Researcher: The target is the toxin YoeB from Streptomyces coelicolor: MRITFTSHGWEDYVHWAESDRKVTKRINRLIADIARDPFKGVGKPEPLKGDLSGYWSRRIDDTHRLVYKPTDDQLVIVQARYHY

The starting binder is an antibody Fv: VH: QVQLVESGGGVVRPGRSLRLSCAASGFTFREYDMNWVRQAPGKGLEWVAYINSNGGNTYYRDSVKGRFTISRDDSKNTLYLQMNSLRTEDTAVYYCARSLMSLFYGIFDFGAMDVWGLGTTVTVSS VL: DIVMTQSPLSLSVTPGEPASISCRSSQSLLESDGYNDLDWYLQKPGHSPQLLIYLASNRASGVPDRFSGSGSGTEYTLKISRVEAEDVGVYYCMQDLDDPLTFGQGTKLEIK

The predicted pose of the binder on its target:
Amino acid sequence: MRITFTSHGWEDYVHWAESDRKVTKRINRLIADIARDPFKGVGKPEPLKGDLSGYWSRRIDDTHRLVYKPTDDQLVIVQARYHY
Amino acid sequence: QVQLVESGGGVVRPGRSLRLSCAASGFTFREYDMNWVRQAPGKGLEWVAYINSNGGNTYYRDSVKGRFTISRDDSKNTLYLQMNSLRTEDTAVYYCARSLMSLFYGIFDFGAMDVWGLGTTVTVSS
Amino acid sequence: DIVMTQSPLSLSVTPGEPASISCRSSQSLLESDGYNDLDWYLQKPGHSPQLLIYLASNRASGVPDRFSGSGSGTEYTLKISRVEAEDVGVYYCMQDLDDPLTFGQGTKLEIK
């Protein structure tokens, strides 16, 4: 499965990679678990609704969410900072 | 074959500087976080510094902050440790070590050091 | 700083017998994602360290299955089911929960 970042998702990822090793480690572990099973696992996976239908979230911490869209051939990371 | 080779160690007086290098081969260096770990004679292991794969995030143990600088040159597959204002307690064998943090190879241990160099010896004495 | 305390500091083992090494942390290494941020290393005489176990219980590539790790929170154990001559060296636990990364003081394993 290919892991793809949107521009916003990549900006969020780079922010953490440059500023907080612990959050980066958490995000990497979440992405690995999503690749194993996009719909069940670590971080309280939840499907999103409305304009974000087809997207899912997992908890990074109390403040931040990892927002992603699983497709047949790739996992798209759209956000890794703040709440949606 | 995956390999890390340190160089630049030597004998210096307190207050002087040394620059250590770590040459990487056999893997895509720019994708990995890197560490320096030291071992004083007859003593255990002591983590010194960390740099992420982007080069923009660094961490140091308190006793070396402000004196040591970790850096990397991905075009040369080389990790560096600039050691200024050296003290006798900095005397050790210095190892470079690769973090096991790669999403792209199905390995998801995000902190363990899976490849270590041979070490280079730094002796700080008057 | 998280203090890592190993016991015993040395042990002498008859070949073929089991060995067990303990590592205690001054605070829990269990993260909210369920991982225990504890790794084990072996440094053989005259060599650089090598990774044995990561995340408390996962064997690194090429490590024989006679090595196993267990534990959670503040207490961790490395077991060798049947000690062999090549297992001689100093064993270190390391935490990767918080900066600075810290090692235990080491456990020297010798053959009787």
């Amino acid at each position: 499965m290919r892991i793809t970042f949107t521009s916003h998702g990549w900006e969020d990822y780079v922010h953490w990679a440059e500023s907080d090793r612990k959050v980066t480690k958490r995000i990497n572990r979440l992405i690995a678990d999503i690749a194993r099973d996009p719909f069940k696992g670590v971080g309280k996976p939840e499907p999103l609704k409305g304009d974000l239908s087809g997207y899912w979230s997992r908890r990074i911490d109390d403040t931040h969410r990892l927002v992603y869209k699983p497709t047949d051939d790739q996992l798209v990371i759209v956000q890794a900072r703040y709440h949606y | 074959q995956v390999q890390l080779v340190e160089s630049g160690g030597g004998v210096v007086r307190p207050g002087r500087s040394l620059r250590l290098s770590c040459a990487a081969s056999g893997f895509t260096f720019r994708e990995y976080d890197m560490n320096w770990v030291r071992q004083a004679p007859g003593k255990g292991l002591e983590w010194v510094a960390y740099i992420n794969s982007n080069g923009g995030n660094t961490y140091y143990r308190d006793s070396v902050k402000g004196r040591f600088t970790i850096s990397r040159d991905d075009s040369k597959n080389t990790l560096y440790l600039q050691m200024n204002s050296l003290r006798t307690e900095d005397t050790a064998v210095y190892y470079c070590a690769r973090s096991l943090m790669s999403l792209f190879y199905g390995i998801f241990d995000f902190g363990a050091m899976d490849v270590w160099g041979l070490g280079t010896t730094v002796t700080v004495s008057s | 700083d998280i203090v890592m305390t190993q016991s015993p500091l040395s042990l002498s083992v008859t070949p073929g017998e089991p060995a067990s090494i303990s590592c205690r942390s001054s605070q829990s290494l269990l993260e909210s994602d369920g991982y225990n941020d504890l790794d084990w290393y072996l440094q053989k005489p005259g060599h650089s360290p090598q990774l044995l176990i990561y995340l408390a219980s996962n064997r690194a590539s090429g490590v024989p299955d006679r090595f196993s790790g267990s534990g959670s929170g503040t207490e961790y154990t490395l077991k060798i089911s049947r000690v062999e001559a090549e297992d001689v060296g100093v064993y270190y636990c390391m935490q990767d929960l918080d900066d600075p990364l810290t090692f235990g003081q080491g456990t020297k394993l010798e053959i009787k």

Which part of the toxin is the site?

Modeller: It is mostly helical and rich in positive charge, with R21, K22, K25, R26 and R29, plus R59 on a strand. Residues A17 to D20 precede that basic stretch, and I31 and A32 offer nonpolar surface after it. Numbering is sequential along each chain, and residues without a heavy-chain or light-chain label are the target's. Every statement about binding rests on computed assessments of predicted structures, with nothing measured.

Researcher: What does light-chain L101→F do in CDR-L3?

Modeller: The starting design has no reliable placement, so the leucine has no assignable contacts. The variant underperforms in silico and is dropped. It also lacks a reliable placement, leaving the result unexplained.

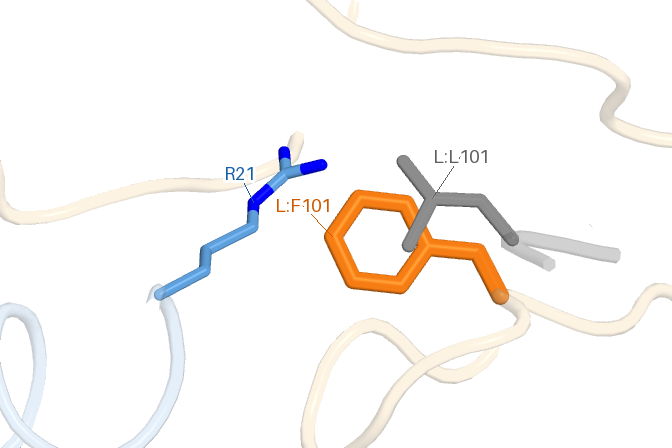
Light-chain L101→F is shown near target R21, with the old side chain gray, the new one orange and target residues blue. Only one of the repeated predictions is pictured each time, with dashes for its possible hydrogen bonds; a bond that most other predictions lack is treated as absent in the text.

Researcher: And heavy-chain N57→L in CDR-H2?

Modeller: The asparagine's contacts are likewise unknown. This change is predicted to be beneficial, and the variant becomes the parent for subsequent changes. The antibody now adopts a defined position, with the leucine against E18, S19, D20 and R21. Its nonpolar side chain probably fits against their backbone and side-chain carbons.

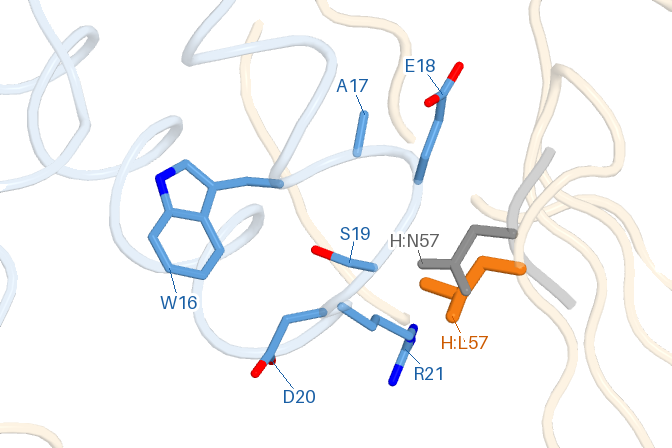
Heavy-chain N57→L is shown with target residues W16 through R21.

Researcher: What about light-chain S32→F in CDR-L1?

Modeller: The serine hydrogen-bonds to R26. Predicted affinity is about the same, so the parent stays. The ring lies against R26, L30 and V42, perhaps trading a polar contact for packing of similar value.

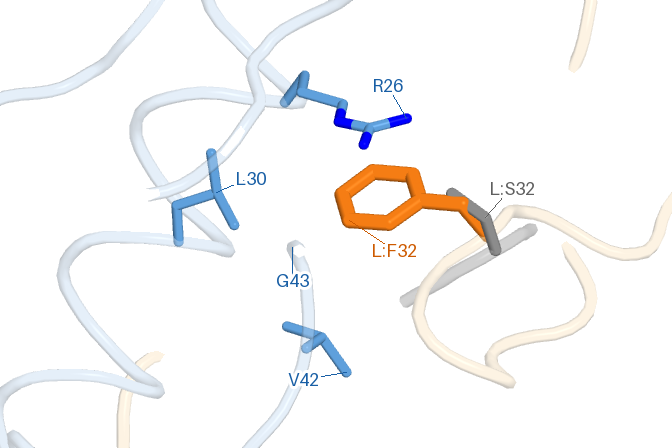
Light-chain S32→F is shown with target R26, L30, V42 and G43.

Researcher: How does heavy-chain Y50→Q fare?

Modeller: This CDR-H2 tyrosine rests against R21. The variant is expected to be a weaker binder and is set aside. Its placement becomes uncertain, suggesting that the arginine needs a broad aromatic face that glutamine cannot supply.

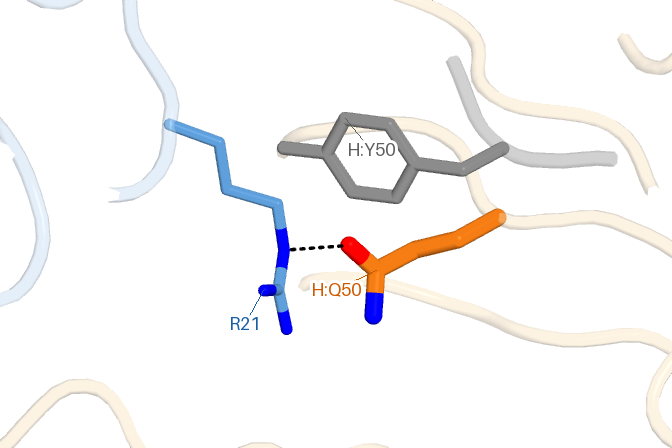
Heavy-chain Y50→Q is shown beside target R21.

Researcher: Suppose heavy-chain I107→L and D109→V come with light-chain D37→E.

Modeller: Neither CDR-H3 residue contacts the target consistently, while the CDR-L1 aspartate forms salt bridges with K25 and R29. The combination is predicted to be neutral and is not kept. Glutamate preserves both bridges, the leucine's backbone hydrogen-bonds to N28, and valine grazes K25. Heavy-chain Y59 loses its hold on R21, so gains and losses may cancel.

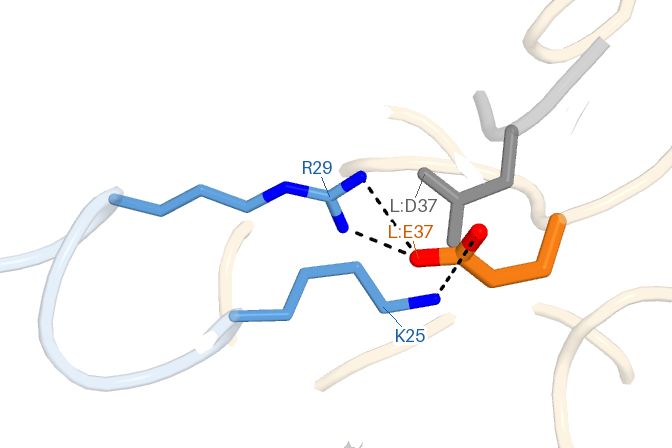
Light-chain D37→E is shown with target K25 and R29.

Researcher: What happens with light-chain D99→W in CDR-L3?

Modeller: The aspartate forms a salt bridge with R21. The variant matches the parent in silico, and the parent stays. Tryptophan leans on R21 instead, and heavy-chain D109 gains a bridge to R29. The original charge pair therefore seems replaceable.

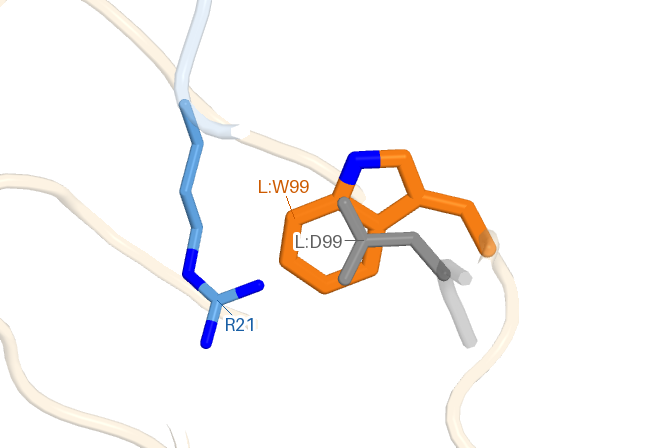
Light-chain D99→W is shown beside target R21.

Researcher: How about heavy-chain G56→D, L57→N and F110→A together?

Modeller: The glycine skims E18, the leucine covers E18 through R21, and the CDR-H3 phenylalanine meets K25 and N28. Predicted affinity is far lower, and the variant is discarded. No dependable arrangement remains. Undoing the earlier leucine gain probably contributes, though an acid near E18 and the missing ring could also matter.

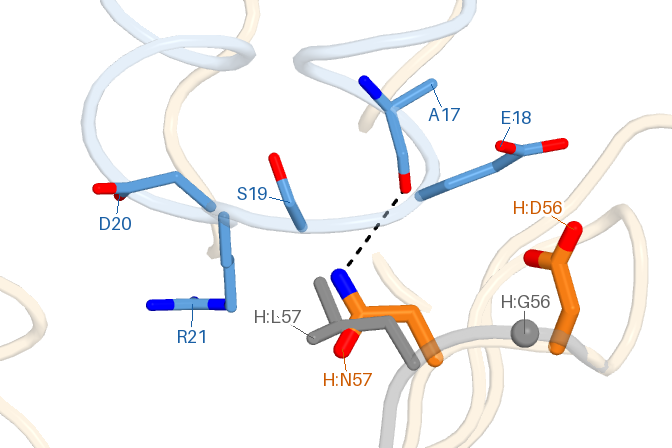
Heavy-chain L57→N and G56→D are shown with target A17 through R21.

Researcher: What does light-chain Y35→F do?

Modeller: This CDR-L1 tyrosine lies against R29. The change is predicted to be neutral and is left behind. Phenylalanine keeps that contact, suggesting that the hydroxyl adds little.

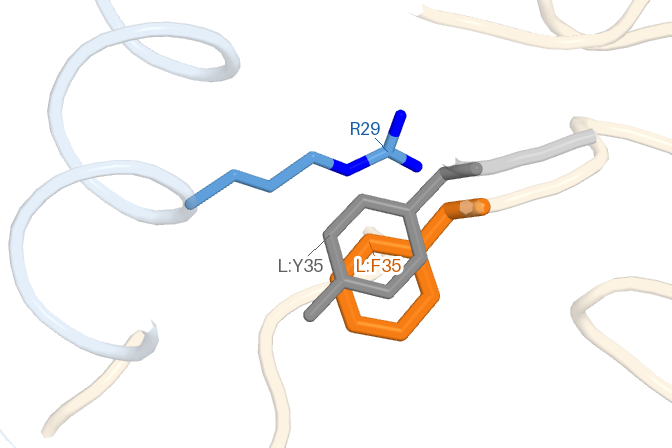
Light-chain Y35→F is shown beside target R29.

Researcher: And light-chain S32→Y?

Modeller: The parent still has the serine's hydrogen bond to R26. Expected binding is essentially unchanged, so serine stays. Tyrosine touches R26 and D61, with a backbone hydrogen bond to R26 and another hydrogen bond to D62. Meanwhile heavy-chain F108 leaves A32 and light-chain Y35 leaves R29. Rings appear to fit here without a net gain.

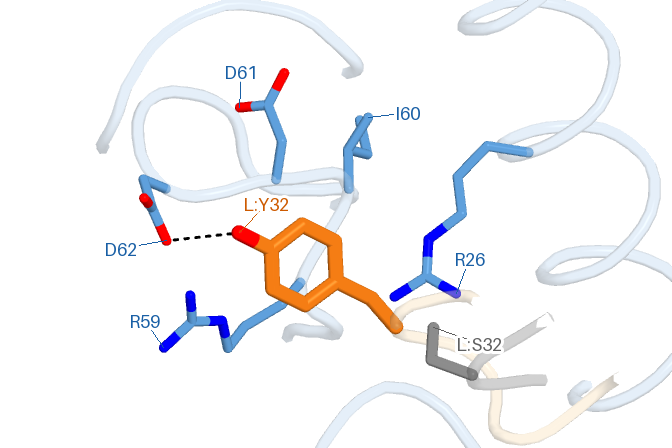
Light-chain S32→Y is shown with target R26 and R59 through D62.

Researcher: What about heavy-chain L57→V and F108→Q with light-chain D98→W?

Modeller: The leucine spans E18 through R21, the CDR-H3 phenylalanine contacts N28 and A32, and the CDR-L3 aspartate pairs with K22. This variant underperforms by a wide margin in silico and is rejected. It cannot be placed with confidence. Disturbing three contacting loops may remove too much support, but no single change can be blamed.

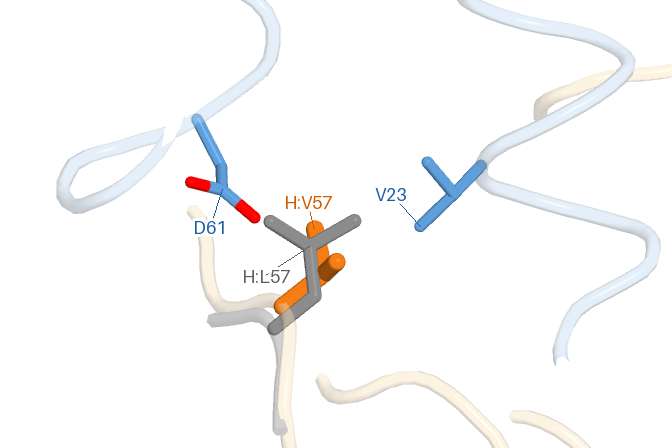
Heavy-chain L57→V is shown with target V23 and D61, with the old binder overlaid on the new pose.

Researcher: How does heavy-chain F110→Q do alone?

Modeller: The ring sits against K25 and N28. Predicted affinity holds level, and the parent is retained. Glutamine only brushes K25 and R29, and light-chain D33 and D98 lose their salt bridges. New contacts from heavy-chain Y105 to A32 and A35 may compensate, so this ring does not appear essential.

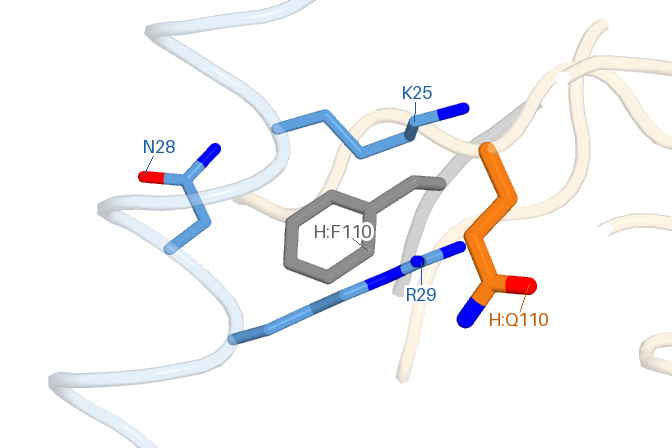
Heavy-chain F110→Q is shown with target K25, N28 and R29.

Researcher: What comes of heavy-chain F108→Y with light-chain S32→D and D37→E?

Modeller: Beforehand, phenylalanine touches N28 and A32, serine hydrogen-bonds to R26, and aspartate bridges K25 and R29. The variant slightly outperforms the parent in silico, and all three changes carry forward. Tyrosine retains the A32 contact, glutamate keeps both bridges, and the new aspartate pairs with R59. That added charge pair is a plausible reason, although its effect is not isolated.

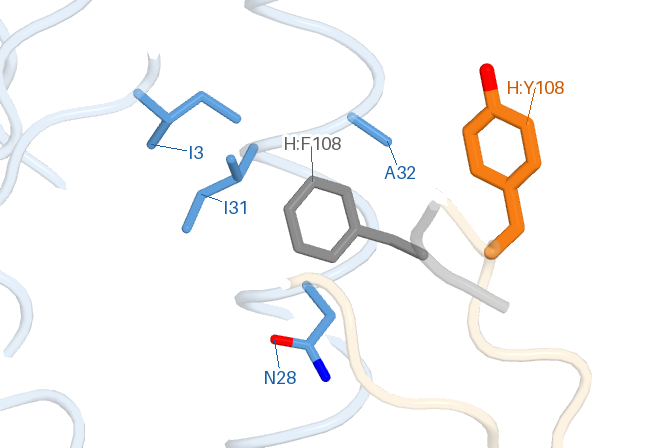
Heavy-chain F108→Y is shown with target I3, N28, I31 and A32.

Researcher: And heavy-chain I107→L and D109→V with light-chain L97→Q?

Modeller: The isoleucine has no persistent partner, the aspartate grazes R29, and the CDR-L3 leucine just reaches K22. The set is predicted to be neutral and is not adopted. Neither new heavy-chain residue holds a contact. Glutamine makes a backbone hydrogen bond to K22 while light-chain D98 loses its bridge there, possibly an even exchange.

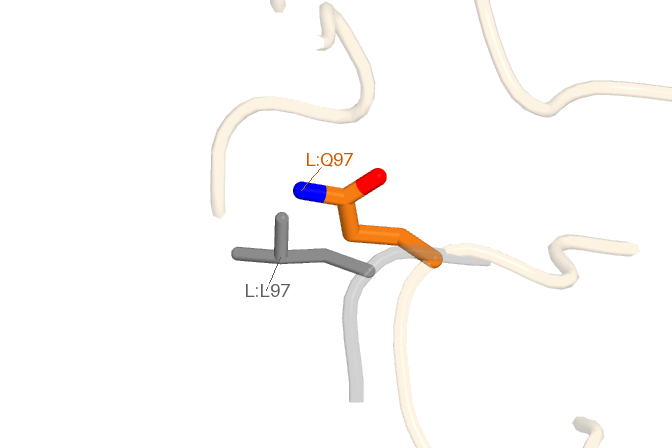
Light-chain L97→Q is shown with no target residue close enough to draw.

Researcher: What about heavy-chain Y50→W and Y59→D with light-chain D96→N?

Modeller: Both CDR-H2 tyrosines rest against R21. The CDR-L3 aspartate bridges R21 and K25 and has a backbone hydrogen bond to K25. The variant is expected to bind about as well as the parent, which stays. Tryptophan maintains the R21 contact, consistent with an aromatic preference there. The new aspartate has no steady partner, and asparagine keeps only the backbone bond. Fresh contacts from heavy-chain L103 to I3 and F5, and from heavy-chain Y108 to I3, may offset the losses.

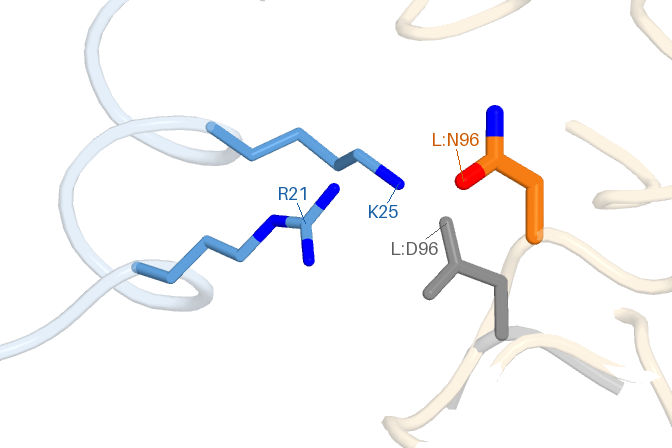
Light-chain D96→N is shown with target R21 and K25.

Researcher: Suppose heavy-chain L57→K joins light-chain D33→N and D96→P.

Modeller: The leucine lies along E18 through R21, light-chain D33 touches V42, and light-chain D96 holds R21 and K25. A much weaker binder is expected, so these changes are dropped. The complex has no trustworthy arrangement. Lysine may be repelled by R21, and proline may distort CDR-L3, but their effects cannot be separated.

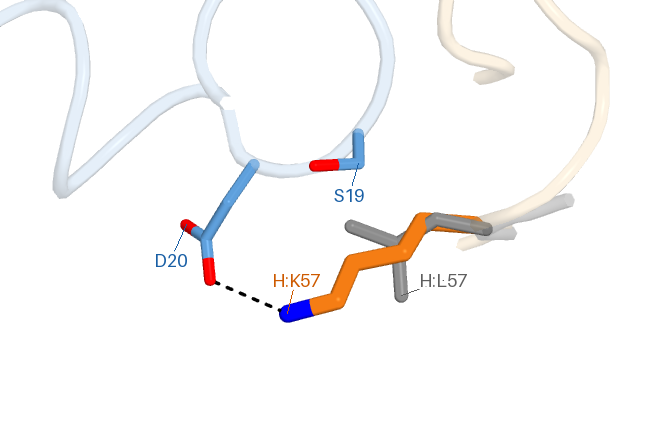
Heavy-chain L57→K is shown with target S19 and D20, with the old binder overlaid on the new pose.

Researcher: How does heavy-chain D109→Q fare with light-chain E37→Y and L55→Y?

Modeller: The aspartate and the CDR-L2 leucine only skim R29, whereas the glutamate bridges K25 and R29. Together the changes are predicted to be strongly deleterious, and the parent stands. The antibody's position is again uncertain. Losing the glutamate's bridges is a likely cause, though crowding by two new rings is also possible.

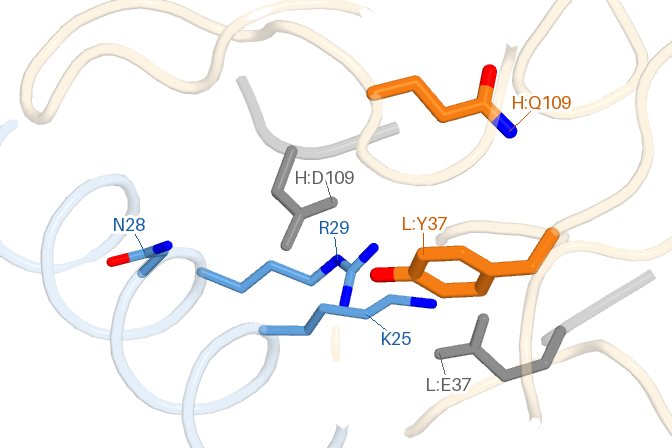
Light-chain E37→Y and heavy-chain D109→Q are shown with target K25, N28 and R29.

Researcher: What about heavy-chain D33→E and D109→V with light-chain L101→F?

Modeller: Heavy-chain D33, in CDR-H1, has no stable contact, heavy-chain D109 grazes R29, and the leucine scarcely reaches R21. Predicted affinity is higher, making this variant the parent. The longer glutamate forms a salt bridge with R21 and phenylalanine presses against the same arginine, while valine stays marginal. Heavy-chain Y59 gains a hydrogen bond to the R21 backbone, although light-chain D99 loses its bridge. Better enclosure of R21 may explain the gain, but credit belongs to the set. The same phenylalanine underperforms alone in the starting design, so context may matter.

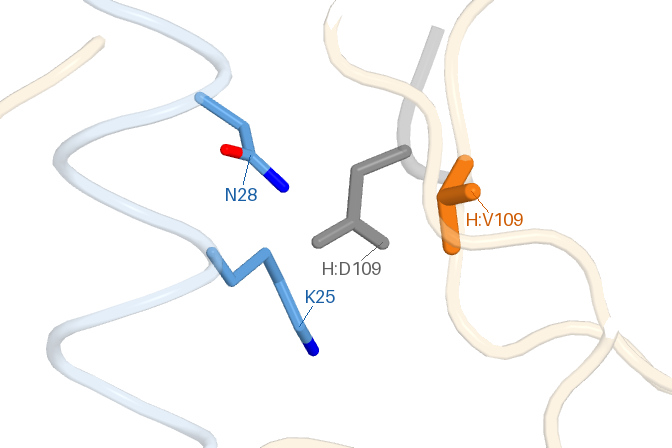
Heavy-chain D109→V is shown with target K25 and N28.

Researcher: And heavy-chain G56→S?

Modeller: This CDR-H2 glycine makes only glancing contact with E18. The change is predicted to be slightly beneficial and is kept. Serine sits more fully against E18, probably because its small side chain adds surface that glycine lacks.

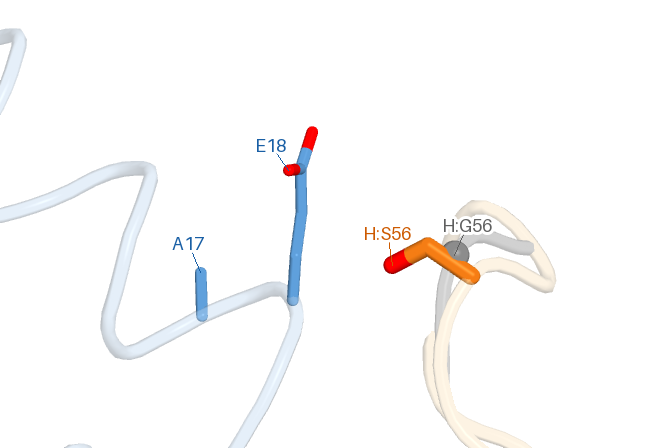
Heavy-chain G56→S is shown with target A17 and E18.

Researcher: What happens with heavy-chain S56→Y, M101→Y and F110→D?

Modeller: Serine touches E18, the CDR-H3 methionine lies against R21 and K25, and phenylalanine meets K25 and R29. The variant underperforms in silico and is not kept. Heavy-chain Y56 still contacts E18, and the aspartate gains a salt bridge and a backbone hydrogen bond to K25. However, heavy-chain Y101 finds no steady partner, heavy-chain E33 loses R21, and heavy-chain L103 leaves N28 and I31. These losses seem to outweigh the new charge pair and added contacts from heavy-chain Y108.

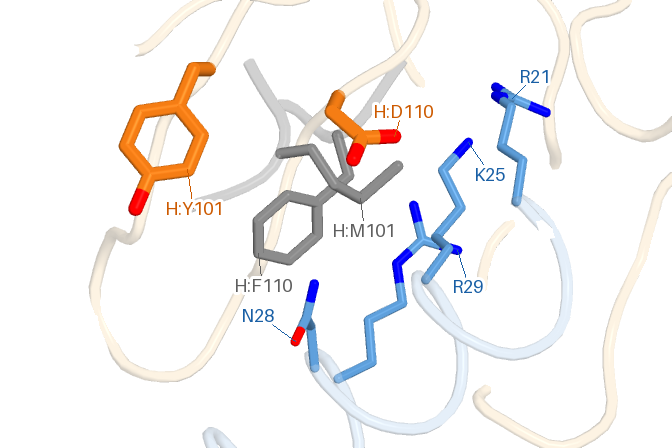
Heavy-chain F110→D and M101→Y are shown with target R21, K25, N28 and R29.

Researcher: Which design comes out best overall?

Modeller: It carries heavy-chain D33→E, G56→S, N57→L, F108→Y and D109→V, with light-chain S32→D, D37→E and L101→F. It far outperforms the start in silico, although confidence in its predicted interface is only moderate.

Its sequence is: VH: QVQLVESGGGVVRPGRSLRLSCAASGFTFREYEMNWVRQAPGKGLEWVAYINSNGSLTYYRDSVKGRFTISRDDSKNTLYLQMNSLRTEDTAVYYCARSLMSLFYGIYVFGAMDVWGLGTTVTVSS VL: DIVMTQSPLSLSVTPGEPASISCRSSQSLLEDDGYNELDWYLQKPGHSPQLLIYLASNRASGVPDRFSGSGSGTEYTLKISRVEAEDVGVYYCMQDLDDPFTFGQGTKLEIK

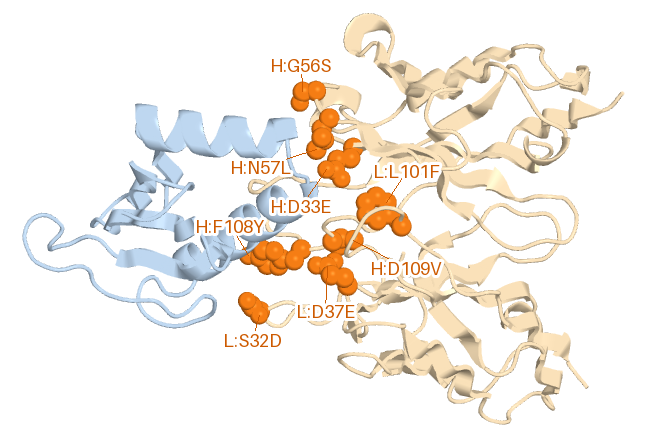
The whole final complex is shown with the target pale blue, the binder pale orange and side chains that differ from the start as orange spheres.

Researcher: So what does this target want from a binder?

Modeller: The predictions favor close packing around R21, combined with acids facing the basic helix. Leucine at heavy-chain 57 has the clearest individual support, and serine beside it adds a little. R21 is best served by an aromatic at heavy-chain 50, in a surround that includes heavy-chain E33, Y59 and M101 and light-chain F101. Farther along, heavy-chain L103 and Y108 cover I31 and A32.

On the light chain, the favored design has an acid at position 37 for K25 and R29, where either aspartate or glutamate reaches. Light-chain D32, D33, D96 and D98 pair with R59, R26, R21 and K25 together, and K22, respectively. Some salt bridges are replaceable, however, and adding one does not guarantee a predicted gain.

The predictions argue against losing the ring at heavy-chain 50. With less certainty, because the changes come in groups, they also disfavor replacing heavy-chain L57, putting a bulky neutral residue at light-chain 37 or placing proline at light-chain 96. Larger rings at light-chain 32 and 99 are tolerated without predicted benefit, so each new contact should be weighed against those lost elsewhere.